Client: What chemical problem does this site pose?

Consultant: The target is the S1 motif domain of exoribonuclease 2 from Xenorhabdus bovienii. Its surface sets small hydrophobic patches among arginines and acidic residues, so a binder must cover nonpolar atoms while accommodating both kinds of charge.

Client: The binder is an antibody Fv, and these are the sequences.

Target: DKTFSAEIVDITRGGLRIRLVDNGAIAFVPGSFLHAVRDELQCSQETGSVLIKGEAVHRLNDIINVRIEEVRMETRNIVARPV

Starting design: VH: QVQLTESGPGLVAPSQSLSITCTVSGFDLSKYPLHWVRQPPGKGLEWLVVITEKGEAAYNSALKSRLSISKDNSKSQVFLKMNSLQTDDTAMYYCARDPVLEYWGQGTTLTVSS VL: DIELTQSPATLSVTPGDSVSLSCRASQSVDLEFHWYQQKSHESPRLLIKYTFFLASGIPSRFSGSGSGTDFTLSINSVETEDFGMYFCQQTFSNPDTFGGGTKLEIK

Backbone model:
């Protein structure tokens, strides 16, 4: 259960793409990991921000701490969770 | 080991209210959202509500006027109430733990009948 | 509400066959897509989370693929314990919704 530092490199309607600082790996943070009440979550690519109930909680290029939830090596998909 | 157990009245008359409880063990209820999902006999699954770890809730909009959810973290219990029951509310009611519904209770049957 | 349409409704197979179950969303759900198995008189059991990832304890003959609106659950060499109902779920937006199910039955 290691924690990794990661930079938010893209914000899409489905969540975040992040780059792990230590090794450059790209991971996905699903919107459901950002907020369980999905209708209160706004991930805006246009403004580069994530809002919960209208308040910005993340912005493009923020450094956040994550844990790796899942890795699928054959497709190189990584899912991470903010801590 | 994570366990969720639903309990409720079993049989309720139309127009009355449902109150069911999910009792959890093996995890801290203040750290995980919890969901209620129902399944009418022989039919599919219908999501009802989520309560967040902080106690905030989102309801299925079709049922929102009749549902309320609350919890007591110290008792490890989540409470679902539904008013104005009709026969088509007859279903198995499940609680399940977020983020993905990996842990489900065994369900409690509600029959709404005269 | 995001509708999930599962097909086929019923799939009759012989053990050892490989099969694919399809689920289509009425709008993109990105990768917020999950698969469950449900046997008679049991609670649903999570099989695949976030499109690709096996849930704990799920055999490797199960796999998931897809993105956006089209998702597939594949079972490589069906075993007798695999017969039952399969449901897809999206968690992209509230309300969370489930597909109507695919029944996997013995031919």
């Amino acid at each position: 259960d290691k924690t990794f530092s990661a930079e938010i490199v893209d914000i899409t309607r489905g969540g975040l793409r992040i780059r792990l600082v230590d090794n450059g790996a790209i991971a996905f943070v699903p919107g459901s990991f950002l907020h369980a009440v999905r209708d209160e979550l706004q991930c805006s690519q246009e403004t580069g921000s994530v809002l919960i109930k209208g308040e910005a909680v993340h912005r493009l290029n923020d450094i956040i701490n994550v844990r790796i939830e899942e890795v699928r090596m054959e497709t190189r998909n990584i899912v991470a969770r903010p801590v | 080991q994570v366990q969720l157990t639903e309990s409720g009245p079993g049989l309720v008359a139309p127009s009355q209210s449902l109150s069911i409880t999910c009792t959890v063990s093996g995890f801290d209820l203040s750290k995980y959202p919890l969901h209620w999902v129902r399944q009418p006999p022989g039919k599919g699954l219908e999501w009802l509500v989520v309560i967040t770890e902080k106690g905030e809730a989102a309801y299925n909009s079709a049922l929102k006027s009749r549902l309320s959810i609350s919890k007591d973290n110290s008792k490890s219990q989540v409470f679902l109430k539904m008013n104005s029951l009709q026969t088509d509310d007859t279903a198995m009611y499940y609680c399940a733990r977020d983020p993905v519904l990996e842990y489900w209770g065994q369900g409690t049957t509600l029959t709404v009948s005269s | 509400d995001i509708e999930l349409t599962q097909s086929p409704a019923t799939l009759s197979v012989t053990p050892g066959d490989s099969v694919s179950l399809s689920c289509r969303a009425s709008q993109s759900v990105d990768l917020e897509f999950h698969w469950y198995q449900q046997k008679s008189h049991e609670s649903p059991r999570l099989l695949i989370k976030y499109t690709f990832f096996l849930a704990s304890g799920i055999p490797s003959r199960f796999s998931g693929s897809g993105s956006g609106t089209d998702f597939t659950l594949s079972i490589n060499s069906v075993e007798t314990e695999d017969f039952g109902m399969y449901f897809c779920q999206q968690t992209f937006s509230n309300p969370d919704t489930f597909g109507g199910g695919t029944k996997l039955e013995i031919k």

Consultant: H: and L: mark the binder's heavy and light chains, target residues have no prefix, and numbering runs sequentially along each chain. All structures and effects here come from comparing computed models, with nothing measured. Each candidate is built on, and judged against, the best design so far, the incumbent.

Client: What is the expected binding outcome of L:N94D?

Consultant: Probably unchanged binding, so the starting design stays. L:Asn94 in CDR-L3 hydrogen-bonds to the Arg38 backbone. Aspartate bonds to the backbone too, but brings a like charge near Asp39, perhaps cancelling any benefit.

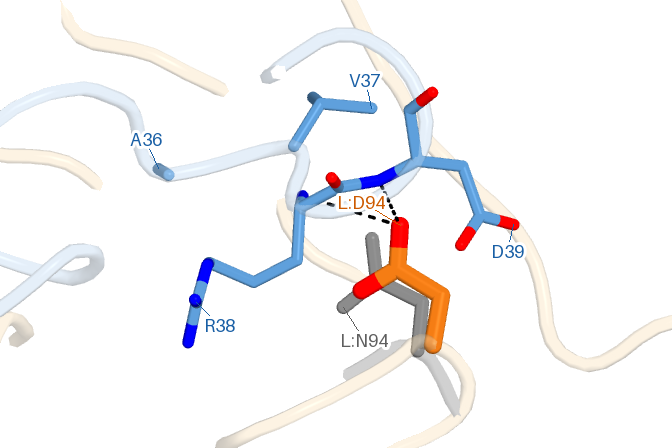
L:N94D beside Arg38 and Asp39, with the old side chain gray, the new one orange and target residues blue. Only one of the repeated predictions is pictured each time, with dashes for its possible hydrogen bonds; the description keeps to bonds found in a majority of the models.

Client: Should I prioritize L:E32Y when choosing which binders to make?

Consultant: No, predicted binding falls. L:Glu32 in CDR-L1 hydrogen-bonds to Gly31 and Ser32 and forms a salt bridge with Arg38. Tyrosine yields no reliable pose; its ring may be too bulky for this polar niche.

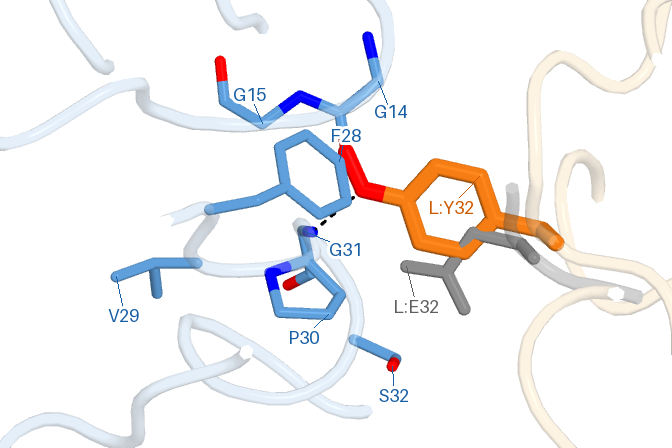
L:E32Y near Pro30, Gly31 and Ser32.

Client: Hypothetically, would L:Y50F make binding worse or better?

Consultant: Better, by prediction, and it becomes the incumbent. L:Tyr50 in CDR-L2 lies against Pro30 and Phe33 and hydrogen-bonds to Ser32. Phenylalanine gives up that bond but also reaches Val79, suggesting that this hydrophobic patch prefers a wholly nonpolar ring.

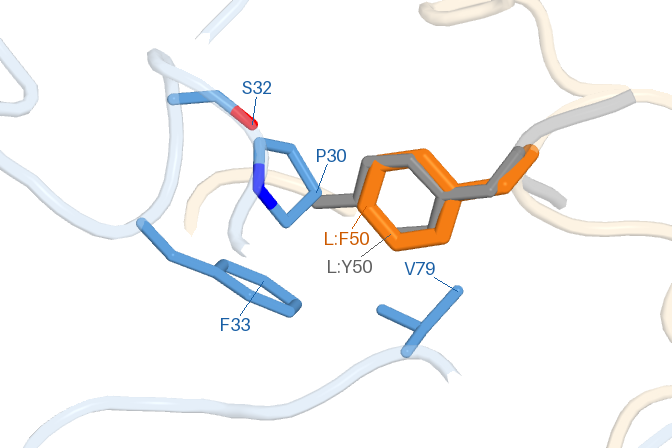
L:Y50F among Pro30, Ser32, Phe33 and Val79.

Client: Would L:E32Q tighten or loosen the grip on the target?

Consultant: Neither, in the models, so it is not kept. Glutamine loses the Arg38 salt bridge but still hydrogen-bonds to Ser32 and adds the Gly14 backbone. Meanwhile L:Asp96 pairs with Arg38, which may compensate.

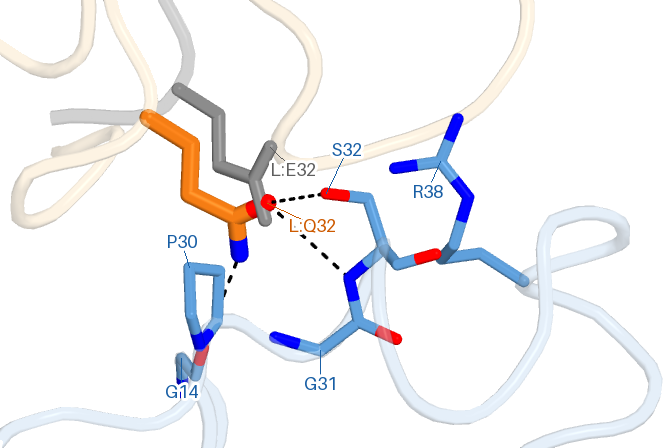
L:E32Q with Gly14, Ser32 and Arg38.

Client: Does L:F92Y undermine what the incumbent already does well?

Consultant: No, it is predicted to keep pace without displacing it. This CDR-L3 position loses its contact with Arg13 but retains its main-chain hydrogen bond to Arg38, which either side chain allows.

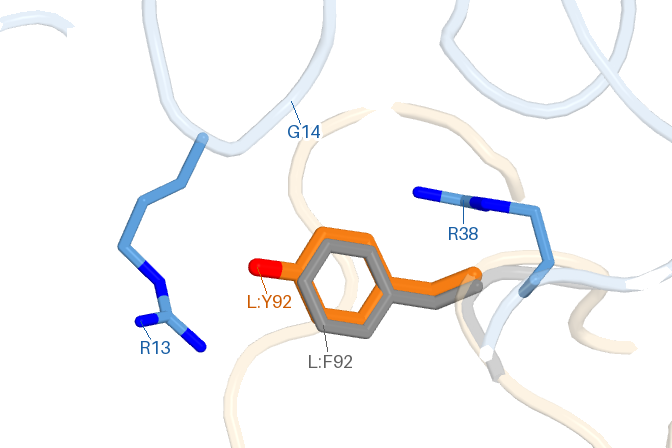
L:F92Y near Arg13, Gly14 and Arg38.

Client: What do you expect from H:P99L together with L:E32Q?

Consultant: Probably unchanged binding, and neither is kept. H:Pro99 in CDR-H3 touches Ser32 and Phe33, and leucine extends to Ala36. Glutamine again trades its salt bridge for a different hydrogen-bond pattern. Since it was neutral alone, leucine seems to add little here.

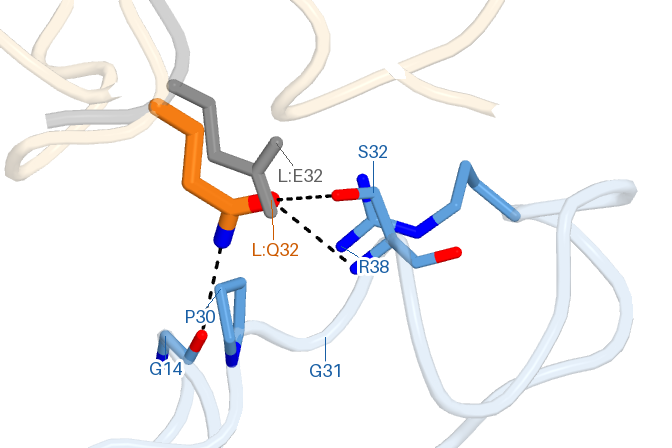
L:E32Q in the paired candidate, with Gly14, Ser32 and Arg38.

Client: Should I prioritize L:F52N?

Consultant: There is no particular reason to; predicted binding is unchanged. The CDR-L2 ring rests against Arg72, whereas asparagine's link to that residue is a main-chain hydrogen bond. The ring appears dispensable.

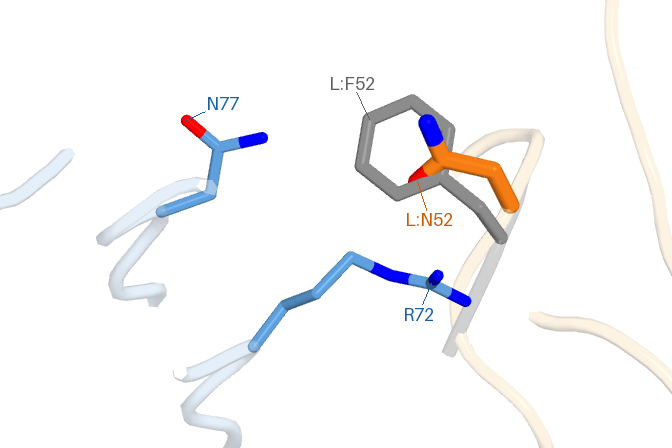
L:F52N beside Arg72 and Asn77.

Client: Would L:L54R make the binder worse or better?

Consultant: Neither is predicted, so it is passed over. Leucine and arginine both only graze Glu70 from the edge of CDR-L2, and the added charge forms no salt bridge.

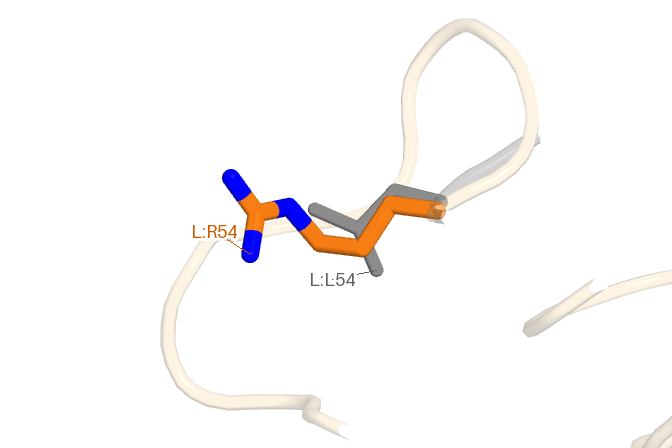
L:L54R, with no target residue close enough to be drawn.

Client: Would H:V50S tighten or loosen the grip?

Consultant: The models say loosen, so valine stays. H:Val50 in CDR-H2 nestles against Ala36, while the smaller, polar serine holds no lasting contact. The salt bridge from L:Glu32 to Arg38 also disappears, hinting that valine helps seat the wider interface.

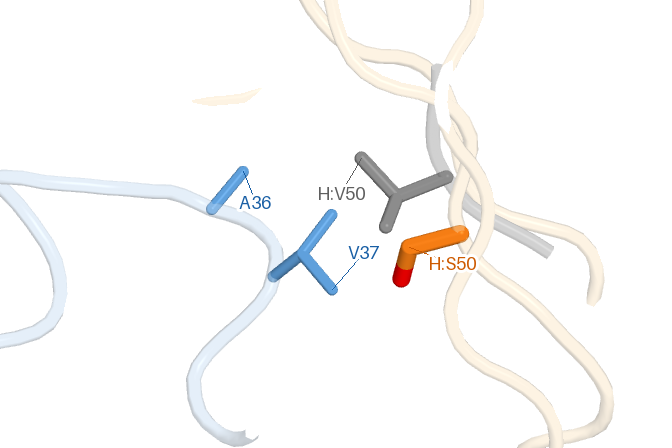
H:V50S next to Ala36 and Val37.

Client: Does H:P99E undermine the incumbent?

Consultant: No, predicted binding keeps pace, and the incumbent stands. Glutamate preserves the contacts with Ser32 and Phe33 and adds a salt bridge to Arg81. The cost of partly burying a charge may offset that gain.

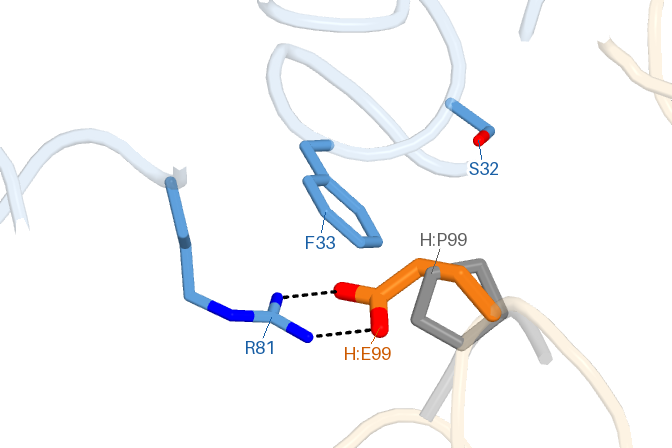
H:P99E with Ser32, Phe33 and Arg81.

Client: What is the expected outcome of L:F52E?

Consultant: Probably improved binding, making this the incumbent. Where phenylalanine simply leaned on Arg72, glutamate forms a salt bridge with it and hydrogen-bonds to Asn77. Neutral asparagine brought no gain, so charge and reach plausibly matter more than polarity alone.

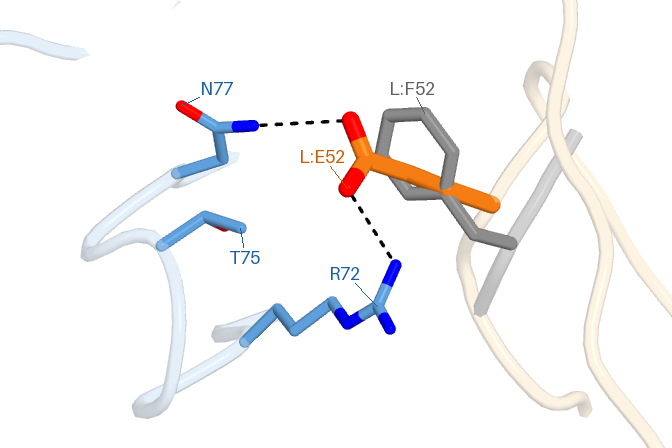
L:F52E near Arg72, Thr75 and Asn77.

Client: Should I prioritize L:E52D with L:N94R?

Consultant: No, predicted binding falls sharply. The incumbent uses these positions to engage Arg72, Asn77 and the Arg38 backbone, and this candidate has no dependable pose. Aspartate may fall short of its partners, or the new arginine may repel Arg38; the blame cannot be apportioned.

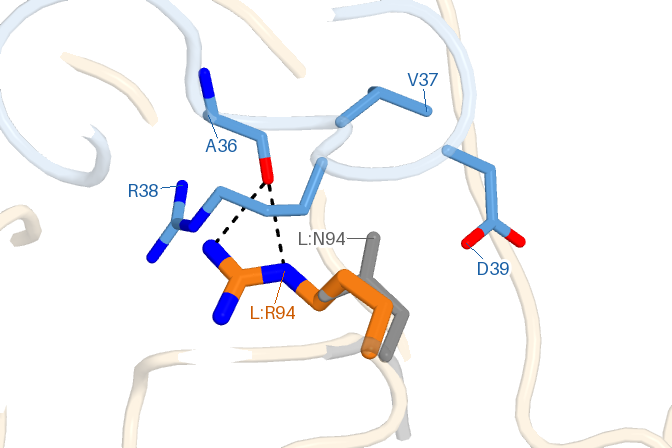
L:N94R beside Val37, Arg38 and Asp39.

Client: Hypothetically, is H:A57I worse or better?

Consultant: Neither, by prediction, so alanine remains. Both side chains merely brush Val37 from CDR-H2, and the extra bulk finds little to cover.

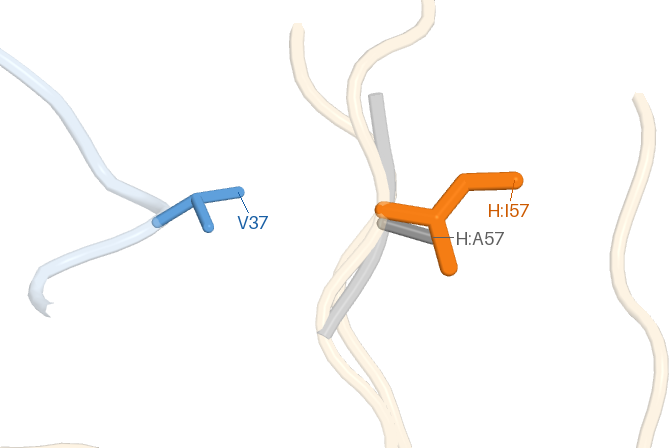
H:A57I near Val37.

Client: Would H:A58I with L:F53Y tighten or loosen the grip?

Consultant: Loosen it greatly, in the models, so both are dropped. In CDR-H2, isoleucine meets Val37 just as alanine does. L:Phe53 in CDR-L2 spreads over Glu70, Val71, Arg72, Asn77 and Val79, and tyrosine loses Val71. Either enlargement could disturb a snug fit, but the contacts hardly explain so large a drop.

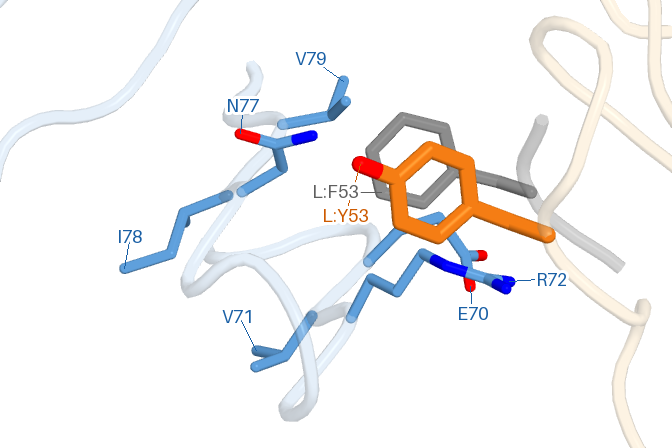
L:F53Y against Glu70, Val71, Arg72, Asn77 and Val79.

Client: Does H:P99I with L:D96F undermine the incumbent?

Consultant: No, it builds on it with a large predicted gain and takes its place. H:Pro99 touches Phe33 and Arg81 at this stage; isoleucine covers Ser32, Phe33 and Ala36, while neighboring H:Asp98 forms a salt bridge with Arg81. In CDR-L3, L:Asp96 has no stable contact, whereas phenylalanine lies against Arg38, whose flat charged group suits an aromatic partner. Better nonpolar packing is a plausible cause, but neither substitution appears alone, so the credit belongs to the pair.

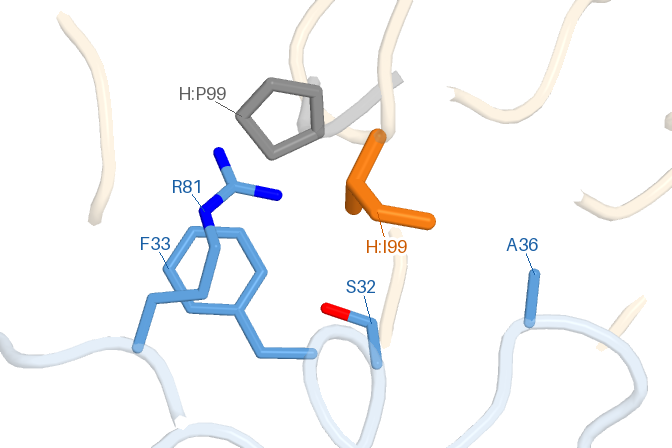
H:P99I among Ser32, Phe33, Ala36 and Arg81.

Client: What do you expect from H:D98K with L:S93T?

Consultant: Probably much diminished binding, so neither is carried forward. Lysine removes the CDR-H3 salt bridge to Arg81 and makes no lasting contact, while serine and threonine in CDR-L3 both just skim Arg38. Charge reversal is the likelier culprit, though it is not isolated.

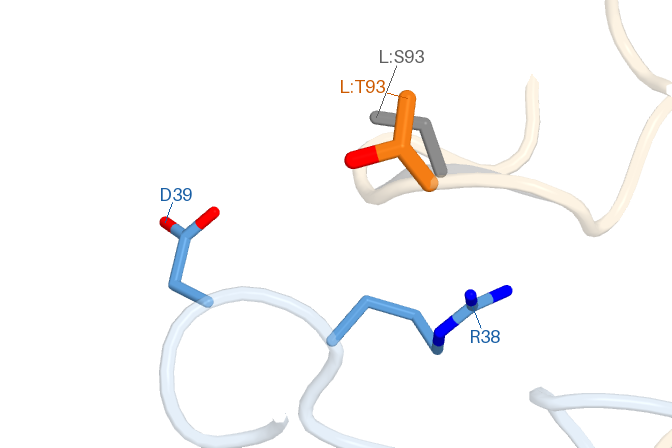
L:S93T near Arg38 and Asp39.

Client: Should I prioritize H:D28E with L:L31M?

Consultant: Not particularly; predicted binding is unchanged. Neither acid engages the target from CDR-H1. Methionine in CDR-L1 reaches Phe28, which leucine does not, but the pair gains nothing evident from it.

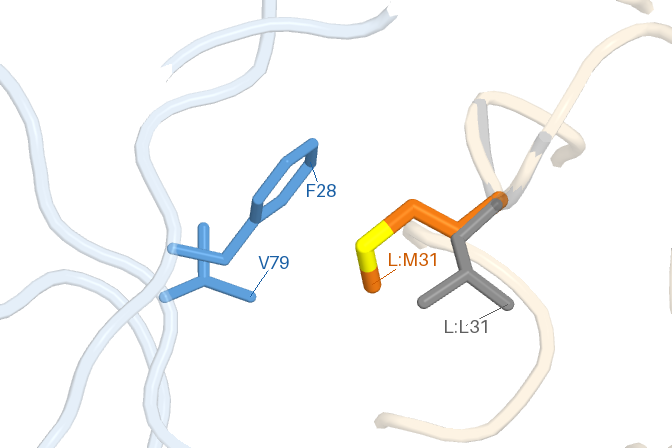
L:L31M beside Phe28 and Val79.

Client: Would H:P33L make binding worse or better?

Consultant: Neither, according to the models, so it is not adopted. H:Pro33 in CDR-H1 has no persistent contact in the incumbent, and leucine only grazes Ala36, probably too lightly to matter.

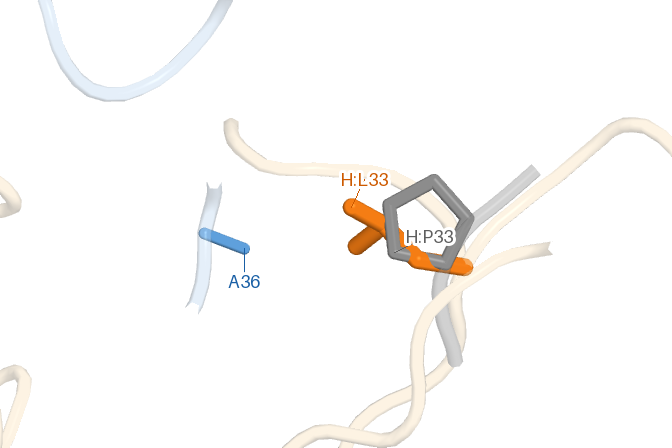
H:P33L near Ala36.

Client: Which design comes out best overall?

Consultant: The one carrying L:Y50F, L:F52E, H:P99I and L:D96F. Its modelled interface is confident, and it is predicted to bind far better than the starting design.

Final design: VH: QVQLTESGPGLVAPSQSLSITCTVSGFDLSKYPLHWVRQPPGKGLEWLVVITEKGEAAYNSALKSRLSISKDNSKSQVFLKMNSLQTDDTAMYYCARDIVLEYWGQGTTLTVSS VL: DIELTQSPATLSVTPGDSVSLSCRASQSVDLEFHWYQQKSHESPRLLIKFTEFLASGIPSRFSGSGSGTDFTLSINSVETEDFGMYFCQQTFSNPFTFGGGTKLEIK

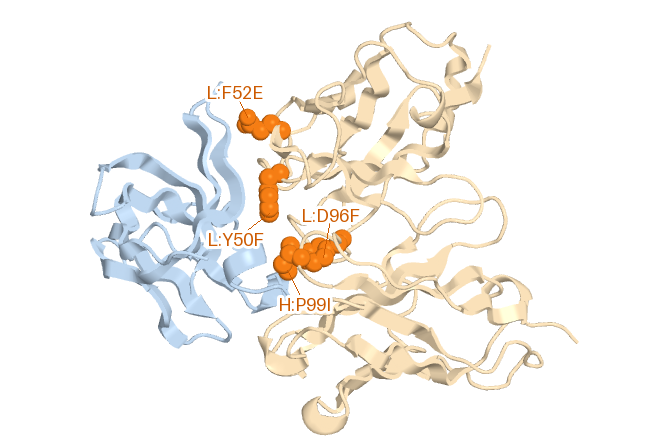
The whole final complex, with the target pale blue, the binder pale orange and side chains that differ from the start as orange spheres.

Client: So what does this target want from a binder?

Consultant: The predictions favor nonpolar side chains over its hydrophobic patches: L:Phe50 on Pro30, Phe33 and Val79, L:Phe53 along the stretch from Glu70 to Arg72, and H:Val50 on Ala36. They favor H:Ile99 over Phe33 together with L:Phe96 against Arg38.

Around that packing, they favor complementary charges, with L:Glu52 at Arg72 and H:Asp98 at Arg81; L:Lys49 also pairs with Glu70 and H:Glu56 with Lys53, though those positions are never varied. L:Glu32 supplies hydrogen bonds around Ser32, a job glutamine can also do, and CDR-L3 holds Arg38 partly through its main chain.

They disfavor tyrosine at L:32 and serine at H:50, along with the combinations L:E52D with L:N94R, H:A58I with L:F53Y, and H:D98K with L:S93T. Extra bulk or charge at positions that only skim the target brings no predicted benefit.